# Editing a minibinder against NrdH-redoxin

How does a small helical protein grip a surface where a bulky tryptophan sits among charged side chains and polar loops? Burying the ring is favorable, but polar groups buried with it need partners to replace water. That problem is posed here by NrdH-redoxin from an Actinomycetes bacterium.

Target: MTAVTYYGAEWCSDCRRSKKLMDTLGVAYLEQNVEESAELAAKAEAIAGRKNIPVIVFEDGVHLVEPSDADLYAELKIRGLAT

Starting binder, 94 residues: DLIEELKLFVEGGKLMREFMERFKKAKTYEEKKRLVREYIDKQYQSSPRDLQELYERLVKNPEAMEEAKKLGYGDFLEFLRIFMEVMEERRREQ

Folding the sequences together gives this model.
Amino acid sequence: MTAVTYYGAEWCSDCRRSKKLMDTLGVAYLEQNVEESAELAAKAEAIAGRKNIPVIVFEDGVHLVEPSDADLYAELKIRGLAT
Amino acid sequence: DLIEELKLFVEGGKLMREFMERFKKAKTYEEKKRLVREYIDKQYQSSPRDLQELYERLVKNPEAMEEAKKLGYGDFLEFLRIFMEVMEERRREQ
């Protein structure tokens, strides 16, 4: 199990940017590709409250929708997932 | 590269590929439009560089549009035209 769940799609450049930040920081995440399953697409929308991606969800249920690299990094640091 | 971005949408996921198989089989504009409404409701995801932005760039680049047709993406371009029509209709209804 990982502390981070990531909802995104390969066509989505903002999604790829957030994924690259997490990869660069060595943060483990579960990738949920919304283009592979209608259930995953619906789940991402239910969490975000809208159809926007990426959606990044932490173990406690806090989520970010379309975060800047700065906001994502700050959240990862607060949680001790990045240094 | 606009054509490489188009390929990411068309070939990048199971849901789009399955949807396009159904879209290609539809015989009327009204049936195609119904399928597009279903796509928007159940599958479409928004981002600054999404399907809407892709279409807007394609209409501004006739050479890329023609290249996409030659590569066999004509049905996808038809999908995009109807997709944008439905998106515009829904925006006006708000």
């Amino acid at each position: 199990m990982t502390a981070v769940t990531y909802y995104g799609a390969e066509w989505c450049s903002d999604c790829r940017r957030s994924k690259k930040l997490m990869d660069t920081l060595g943060v483990a995440y579960l990738e949920q590709n919304v283009e592979e399953s209608a259930e995953l697409a619906a789940k991402a929308e239910a969490i975000a409250g809208r159809k926007n991606i990426p959606v990044i969800v932490f173990e406690d249920g806090v989520h970010l929708v379309e975060p800047s690299d700065a906001d994502l990094y700050a959240e990862l640091k607060i949680r001790g997932l990045a240094t | 590269d606009l054509i490489e971005e188009l390929k990411l949408f068309v070939e990048g996921g199971k849901l789009m590929r399955e949807f396009m198989e159904r879209f290609k089989k539809a015989k009327t504009y009204e049936e195609k439009k119904r399928l597009v409404r279903e796509y928007i409701d159940k599958q479409y995801q928004s981002s600054p560089r999404d399907l809407q932005e892709l279409y807007e760039r394609l209409v501004k680049n006739p050479e890329a549009m023609e290249e996409a047709k030659k590569l066999g993406y004509g049905d996808f371009l038809e999908f995009l035209r109807i997709f944008m029509e439905v998106m515009e209709e829904r925006r006006r209804e708000q």

All structures and binding effects here, however plausible, are computed rather than measured. Each round edits the parent sequence, the best binder so far.

## Round 1

The edits are D41E and P48E. Binder D41, in helix 3, hydrogen-bonds through backbone with target K51; P48, in helix 4, rests against target D14. Provided both edits are present, the predicted grip stays about the same. The pose shifts: E41 only grazes K51, and E48 has no lasting partner. Binder K42 picks up a backbone bond to K51, perhaps compensating. The parent stands.

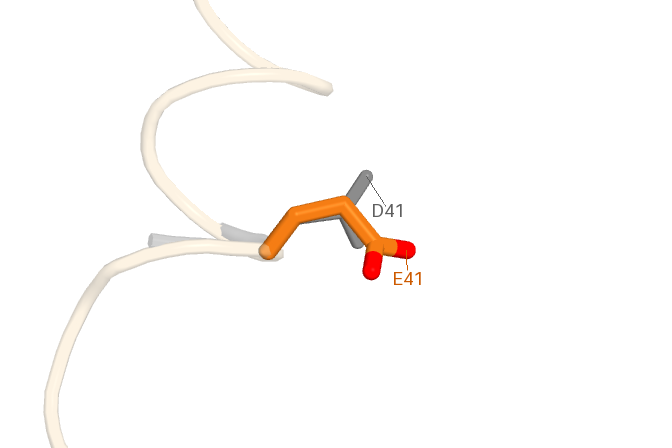
D41E with the old binder laid onto the new pose and no target residue near enough to draw; close-ups show old side chains gray, new ones orange and target residues blue. In every panel, a dashed line is a polar contact in that particular model; the description keeps to bonds found in a majority of the models.

## Round 2

Logged L8R and M16F. Binder L8, in helix 1, lies against target W11; M16, in helix 2, just brushes target E35. Predicted affinity: much worse. No reliable pose emerges. Trading leucine for a charge may spoil the cover over W11, though the edits are not separated. The parent stays.

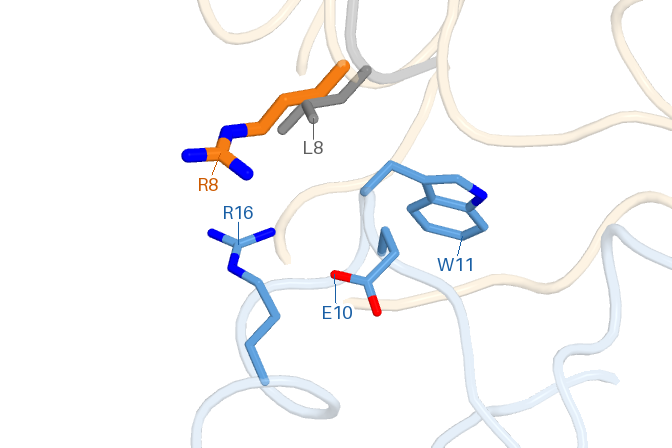
L8R beside target E10, W11 and R16.

## Round 3

This round combines L8R, F9W and Y44L. Binder L8 and F9 both contact target W11, while loop residue Y44 grazes target K51. Should these be adopted, the target is expected to be held more weakly. The placement is uncertain. L8R recurs in a weaker variant, which casts suspicion without isolating it. The parent is kept.

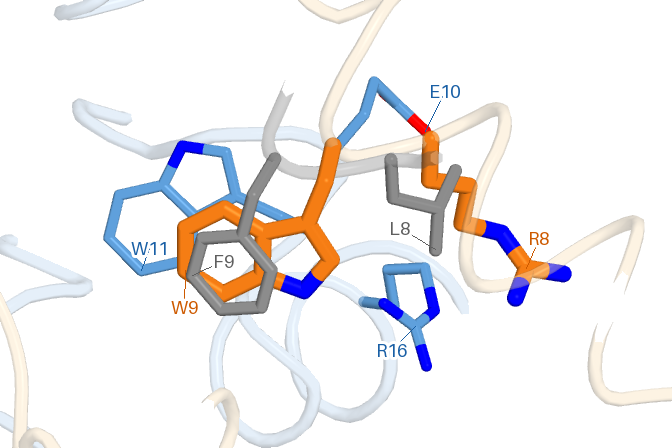
L8R and F9W with target E10, W11 and R16.

## Round 4

Entry for F9V with D50K, where both original residues lean on target W11, from helices 1 and 4. Predicted verdict: a severely impaired binder. No dependable complex forms in the model. Valine may be too short to cover the ring, and lysine reverses a charge beside it. Neither edit is kept.

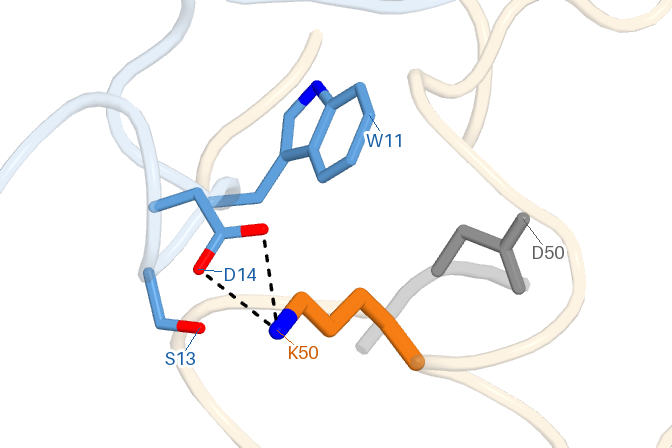
D50K near target W11, S13 and D14.

## Round 5

The edits are F9V, K14H and Q45D. Binder F9 touches target W11, K14 in helix 2 makes backbone bonds with target E35 and E36, and Q45 in helix 4 contacts target W11, V34 and I53. Provided all three are present, the predicted hold loosens greatly. The pose is unresolved. Less cover on W11, or a carboxylate among nonpolar groups, could be responsible. The parent remains.

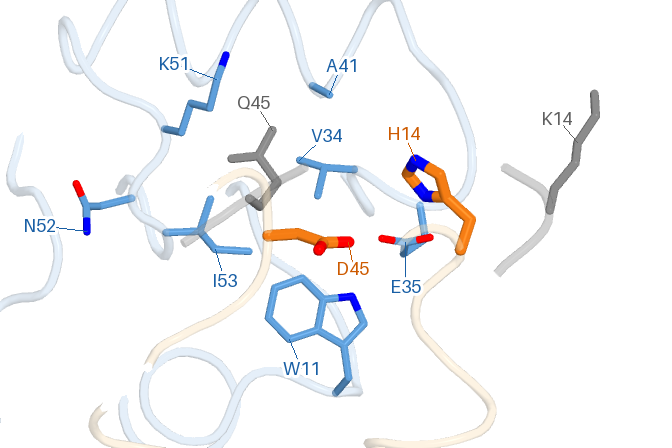
Q45D and K14H amid target W11, V34, E35, K51 and I53.

## Round 6

Logged K14Y, S46T and R49F. Binder K14 meets target E35 and E36. In helix 4, S46 pairs its backbone with target K51 and I53, and R49 skims target W11 and S13. Predicted affinity: sharply reduced. With no trustworthy pose, the cause is open, though losing positive charges may hurt against this acidic surface. The parent stands.

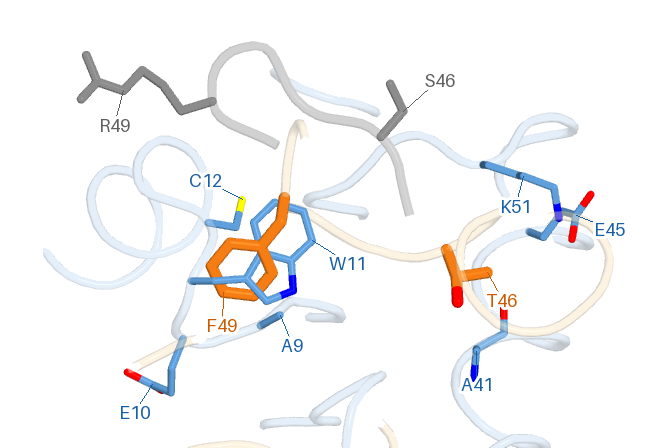
S46T and R49F, laid onto the parent's pose, near target W11, C12 and K51.

## Round 7

M16F is paired with D41E. Binder M16 scarcely reaches target E35, and D41 has its backbone bond with target K51. Should the pair be adopted, the modelled hold weakens. No firm placement results, and these modest original contacts do not explain why. The parent is retained.

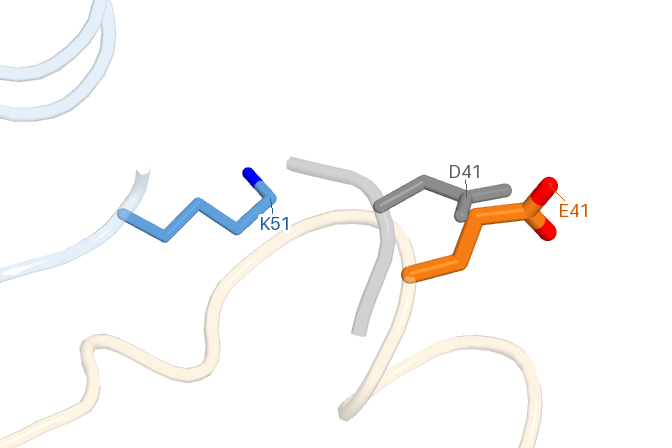
D41E next to target K51.

## Round 8

Entry for Q45N with S47A, both in helix 4. Binder Q45 lies on target W11, V34 and I53, and S47 on W11. Predicted verdict: an improved binder.

The pose shifts. N45 hydrogen-bonds to the backbone of target K51 and to target N52, while A47 stays on W11. Binder L8 reaches target E10 and R16, although L15 loses its grip on target E35 and S37. The shorter amide plausibly fits the target's loop, and alanine spares burying a hydroxyl against the ring; their shares are unknown. This becomes the parent sequence.

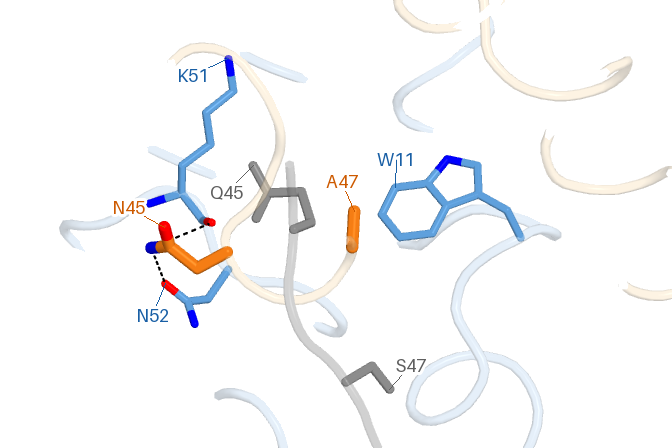
Q45N and S47A with target W11, K51 and N52, the old binder laid onto the new pose.

## Round 9

The edits are F9M, A47M and D50F. Binder F9 and A47 touch target W11, and D50 now hydrogen-bonds to target S13. Provided these edits are present, the predicted hold slackens drastically. No convincing pose appears. Phenylalanine cannot supply the side-chain bonds to S13, and methionine at 47 may crowd the ring. The parent stays.

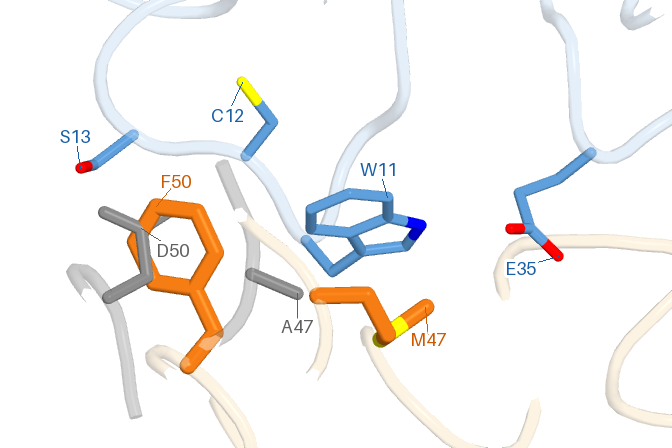
D50F and A47M around target W11, C12, S13 and E35.

## Round 10

Logged S46Y and R49Y. In the parent, binder S46 bonds to target E66 and the I53 backbone, and R49 forms salt bridges with target D14 and E66. Predicted affinity: far lower. In a shifted pose, Y46 spreads across target V34, A41, E45, K51 and I53, while Y49 finds no steady partner. The added surface apparently cannot repay the lost polar pairings. The parent remains.

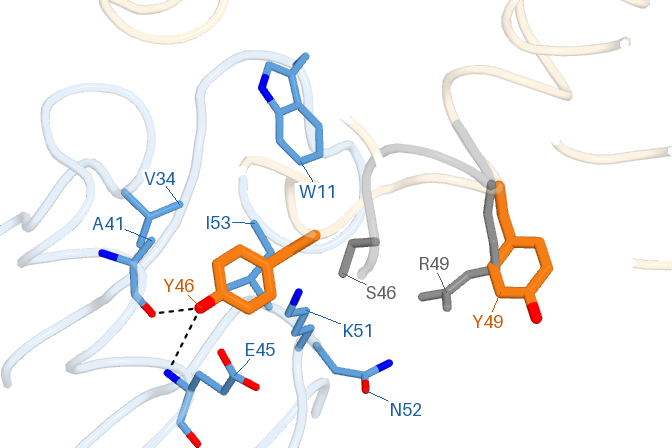
S46Y and R49Y with target V34, A41, E45, K51 and I53, the old binder laid onto the new pose.

## Round 11

This round brings F9W, M16F and Q43S. Binder F9 rests on target W11, M16 has no stable contact, and loop residue Q43 grazes target W11 and K51. Should all three be adopted, the target is predicted to be held more tightly.

W9 stays against W11, and S43 merely brushes K51. F16 gains a backbone bond with target E35, and binder L15 regains its own, though L8 leaves W11. Helix 2 may be better seated. F9W and M16F both appeared in weaker variants, so context seems to matter. The trio enters the parent sequence.

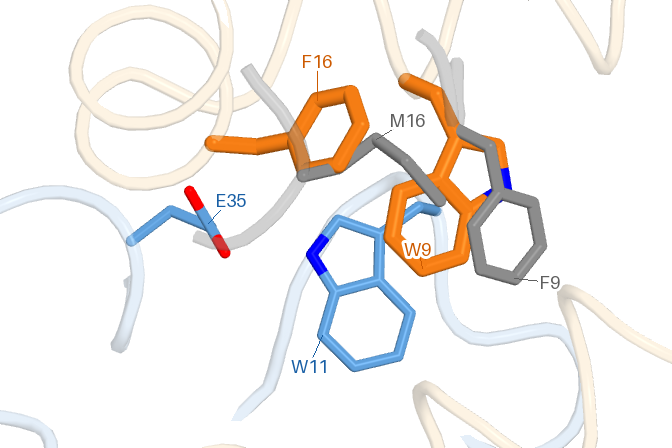
F9W and M16F with target W11 and E35.

## Round 12

Entry for L8F with F16Q. Binder L8 contacts target E10 and R16, and F16 has its backbone bond with target E35. Predicted verdict: an impaired binder. Both replacements keep those contacts, but binder L15 leaves target S37 and Y44 loses a bond to the target A41 backbone. Subtle repacking may be responsible; the contacts give no clear answer. The parent stands.

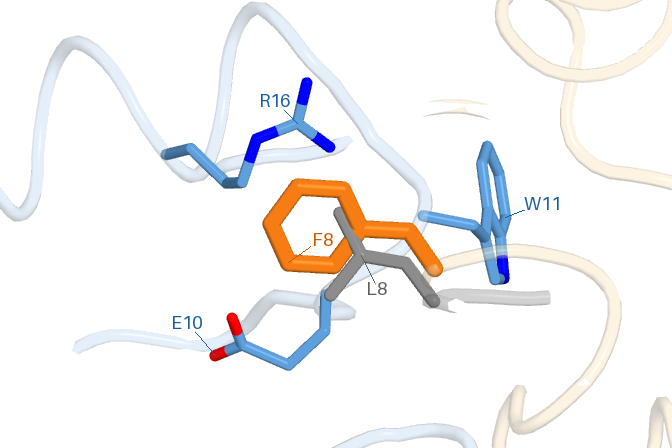
L8F beside target E10, W11 and R16.

## Round 13

The edits are K42E and N45L. Binder K42, in helix 3, skims target K51, while N45 bonds to K51 and target N52. Provided both are present, the modelled hold loosens. E42 gains a backbone bond with K51, but L45 keeps only the backbone pairing. Leucine is about asparagine's size, so the missing amide is a plausible cost. The parent is kept.

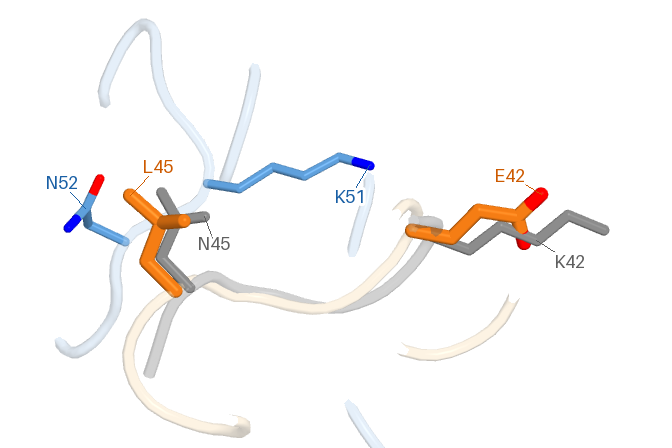
N45L and K42E with target K51 and N52.

## Round 14

Logged D41N and A47S. Binder D41 has a backbone bond with target K51, and A47 sits on target W11. Predicted affinity: worsened. N41 disengages. S47 still touches W11, but neighboring S46 loses both W11 and its bond to target I53. A hydroxyl beside the ring may unsettle this stretch, though D41N could contribute. The parent stays.

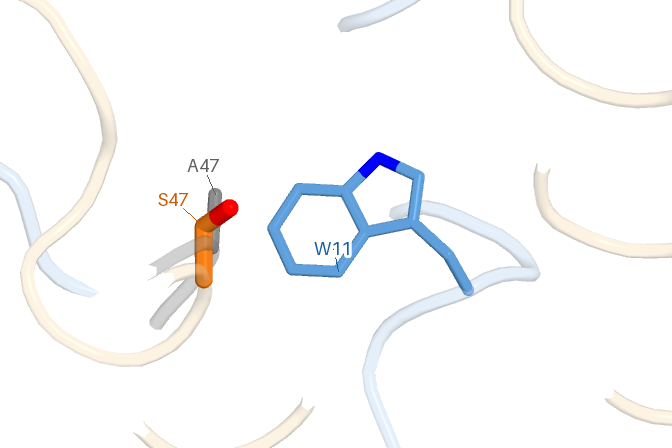
A47S against target W11.

## Round 15

L8Q, N45Q and A47S come together. Binder L8 lies on target E10 and R16, N45 bonds to target K51 and N52, and A47 touches target W11. Should these be adopted, the target is expected to be held far more weakly. Q8 trades packing for a hydrogen bond to R16, and S47 stays on W11. Q45 keeps the backbone pairing but loses the other hydrogen bonds, suggesting that amide reach matters. None is carried forward.

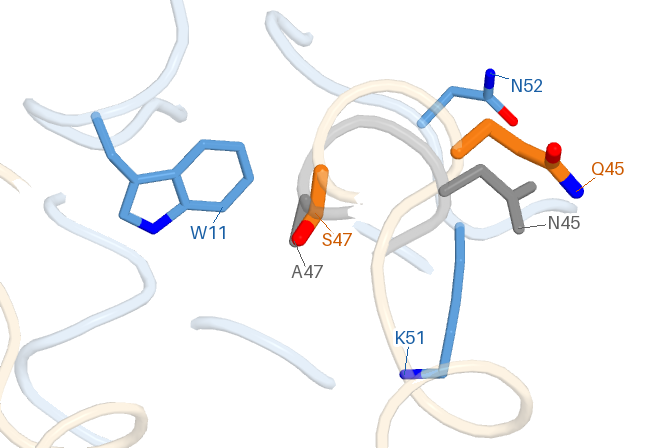
N45Q and A47S with target W11, K51 and N52.

## Round 16

Entry for D1S with D50N. Binder D1, at the chain's start, has no lasting target contact; D50 bonds to target S13. Predicted verdict: an improved binder. S1 remains free. N50 preserves the S13 bonds and adds contact with target W11, which binder L8 also regains. A neutral amide may be easier to bury there than a carboxylate, though the edits are not tested apart. Both are kept.

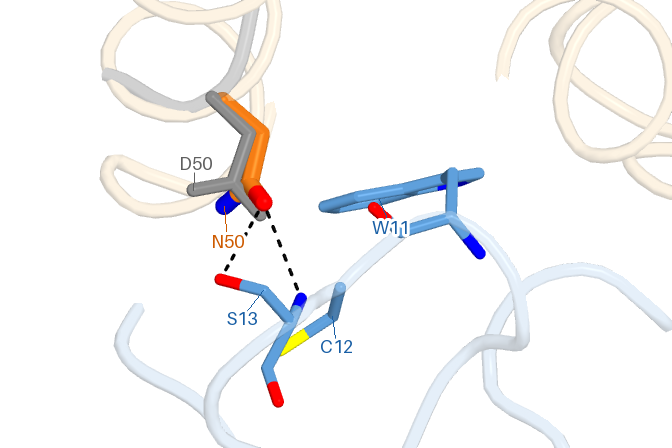
D50N with target W11, C12 and S13.

## What this target wants

The round 16 design is best overall, predicted to bind far better than the start. It carries D1S, F9W, M16F, Q43S, Q45N, S47A and D50N.

Final binder: SLIEELKLWVEGGKLFREFMERFKKAKTYEEKKRLVREYIDKSYNSAPRNLQELYERLVKNPEAMEEAKKLGYGDFLEFLRIFMEVMEERRREQ

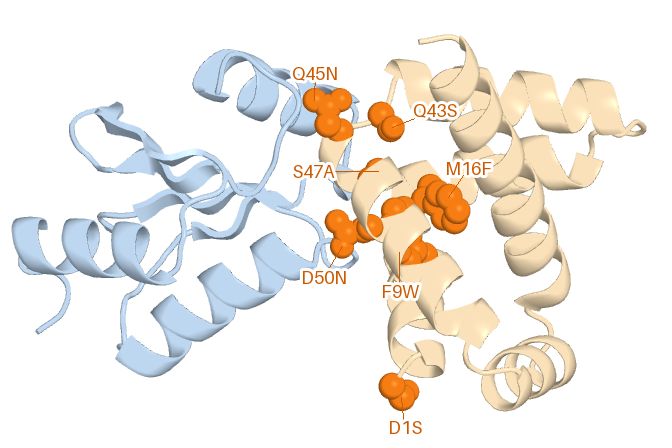
The final complex, target pale blue and binder pale orange, with side chains that differ from the start as orange spheres.

The predictions favor surrounding target W11 with binder leucine at 8, a large aromatic at 9, small residues at 46 and 47, and asparagine at 50, which also bonds to target S13. Binder N45 supplies a short amide for target K51 and N52, R49 a positive charge for target D14 and E66, and Y44 a ring against target A41, E45 and I53. Binder positions 14 to 16 hold target E35 largely through backbone bonds.

The predictions disfavor variants with arginine or glutamine at 8, valine at 9, other side chains at 45, serine or methionine at 47, or aromatics at 46, 49 and 50. Because edits came in groups, each preference remains an inference.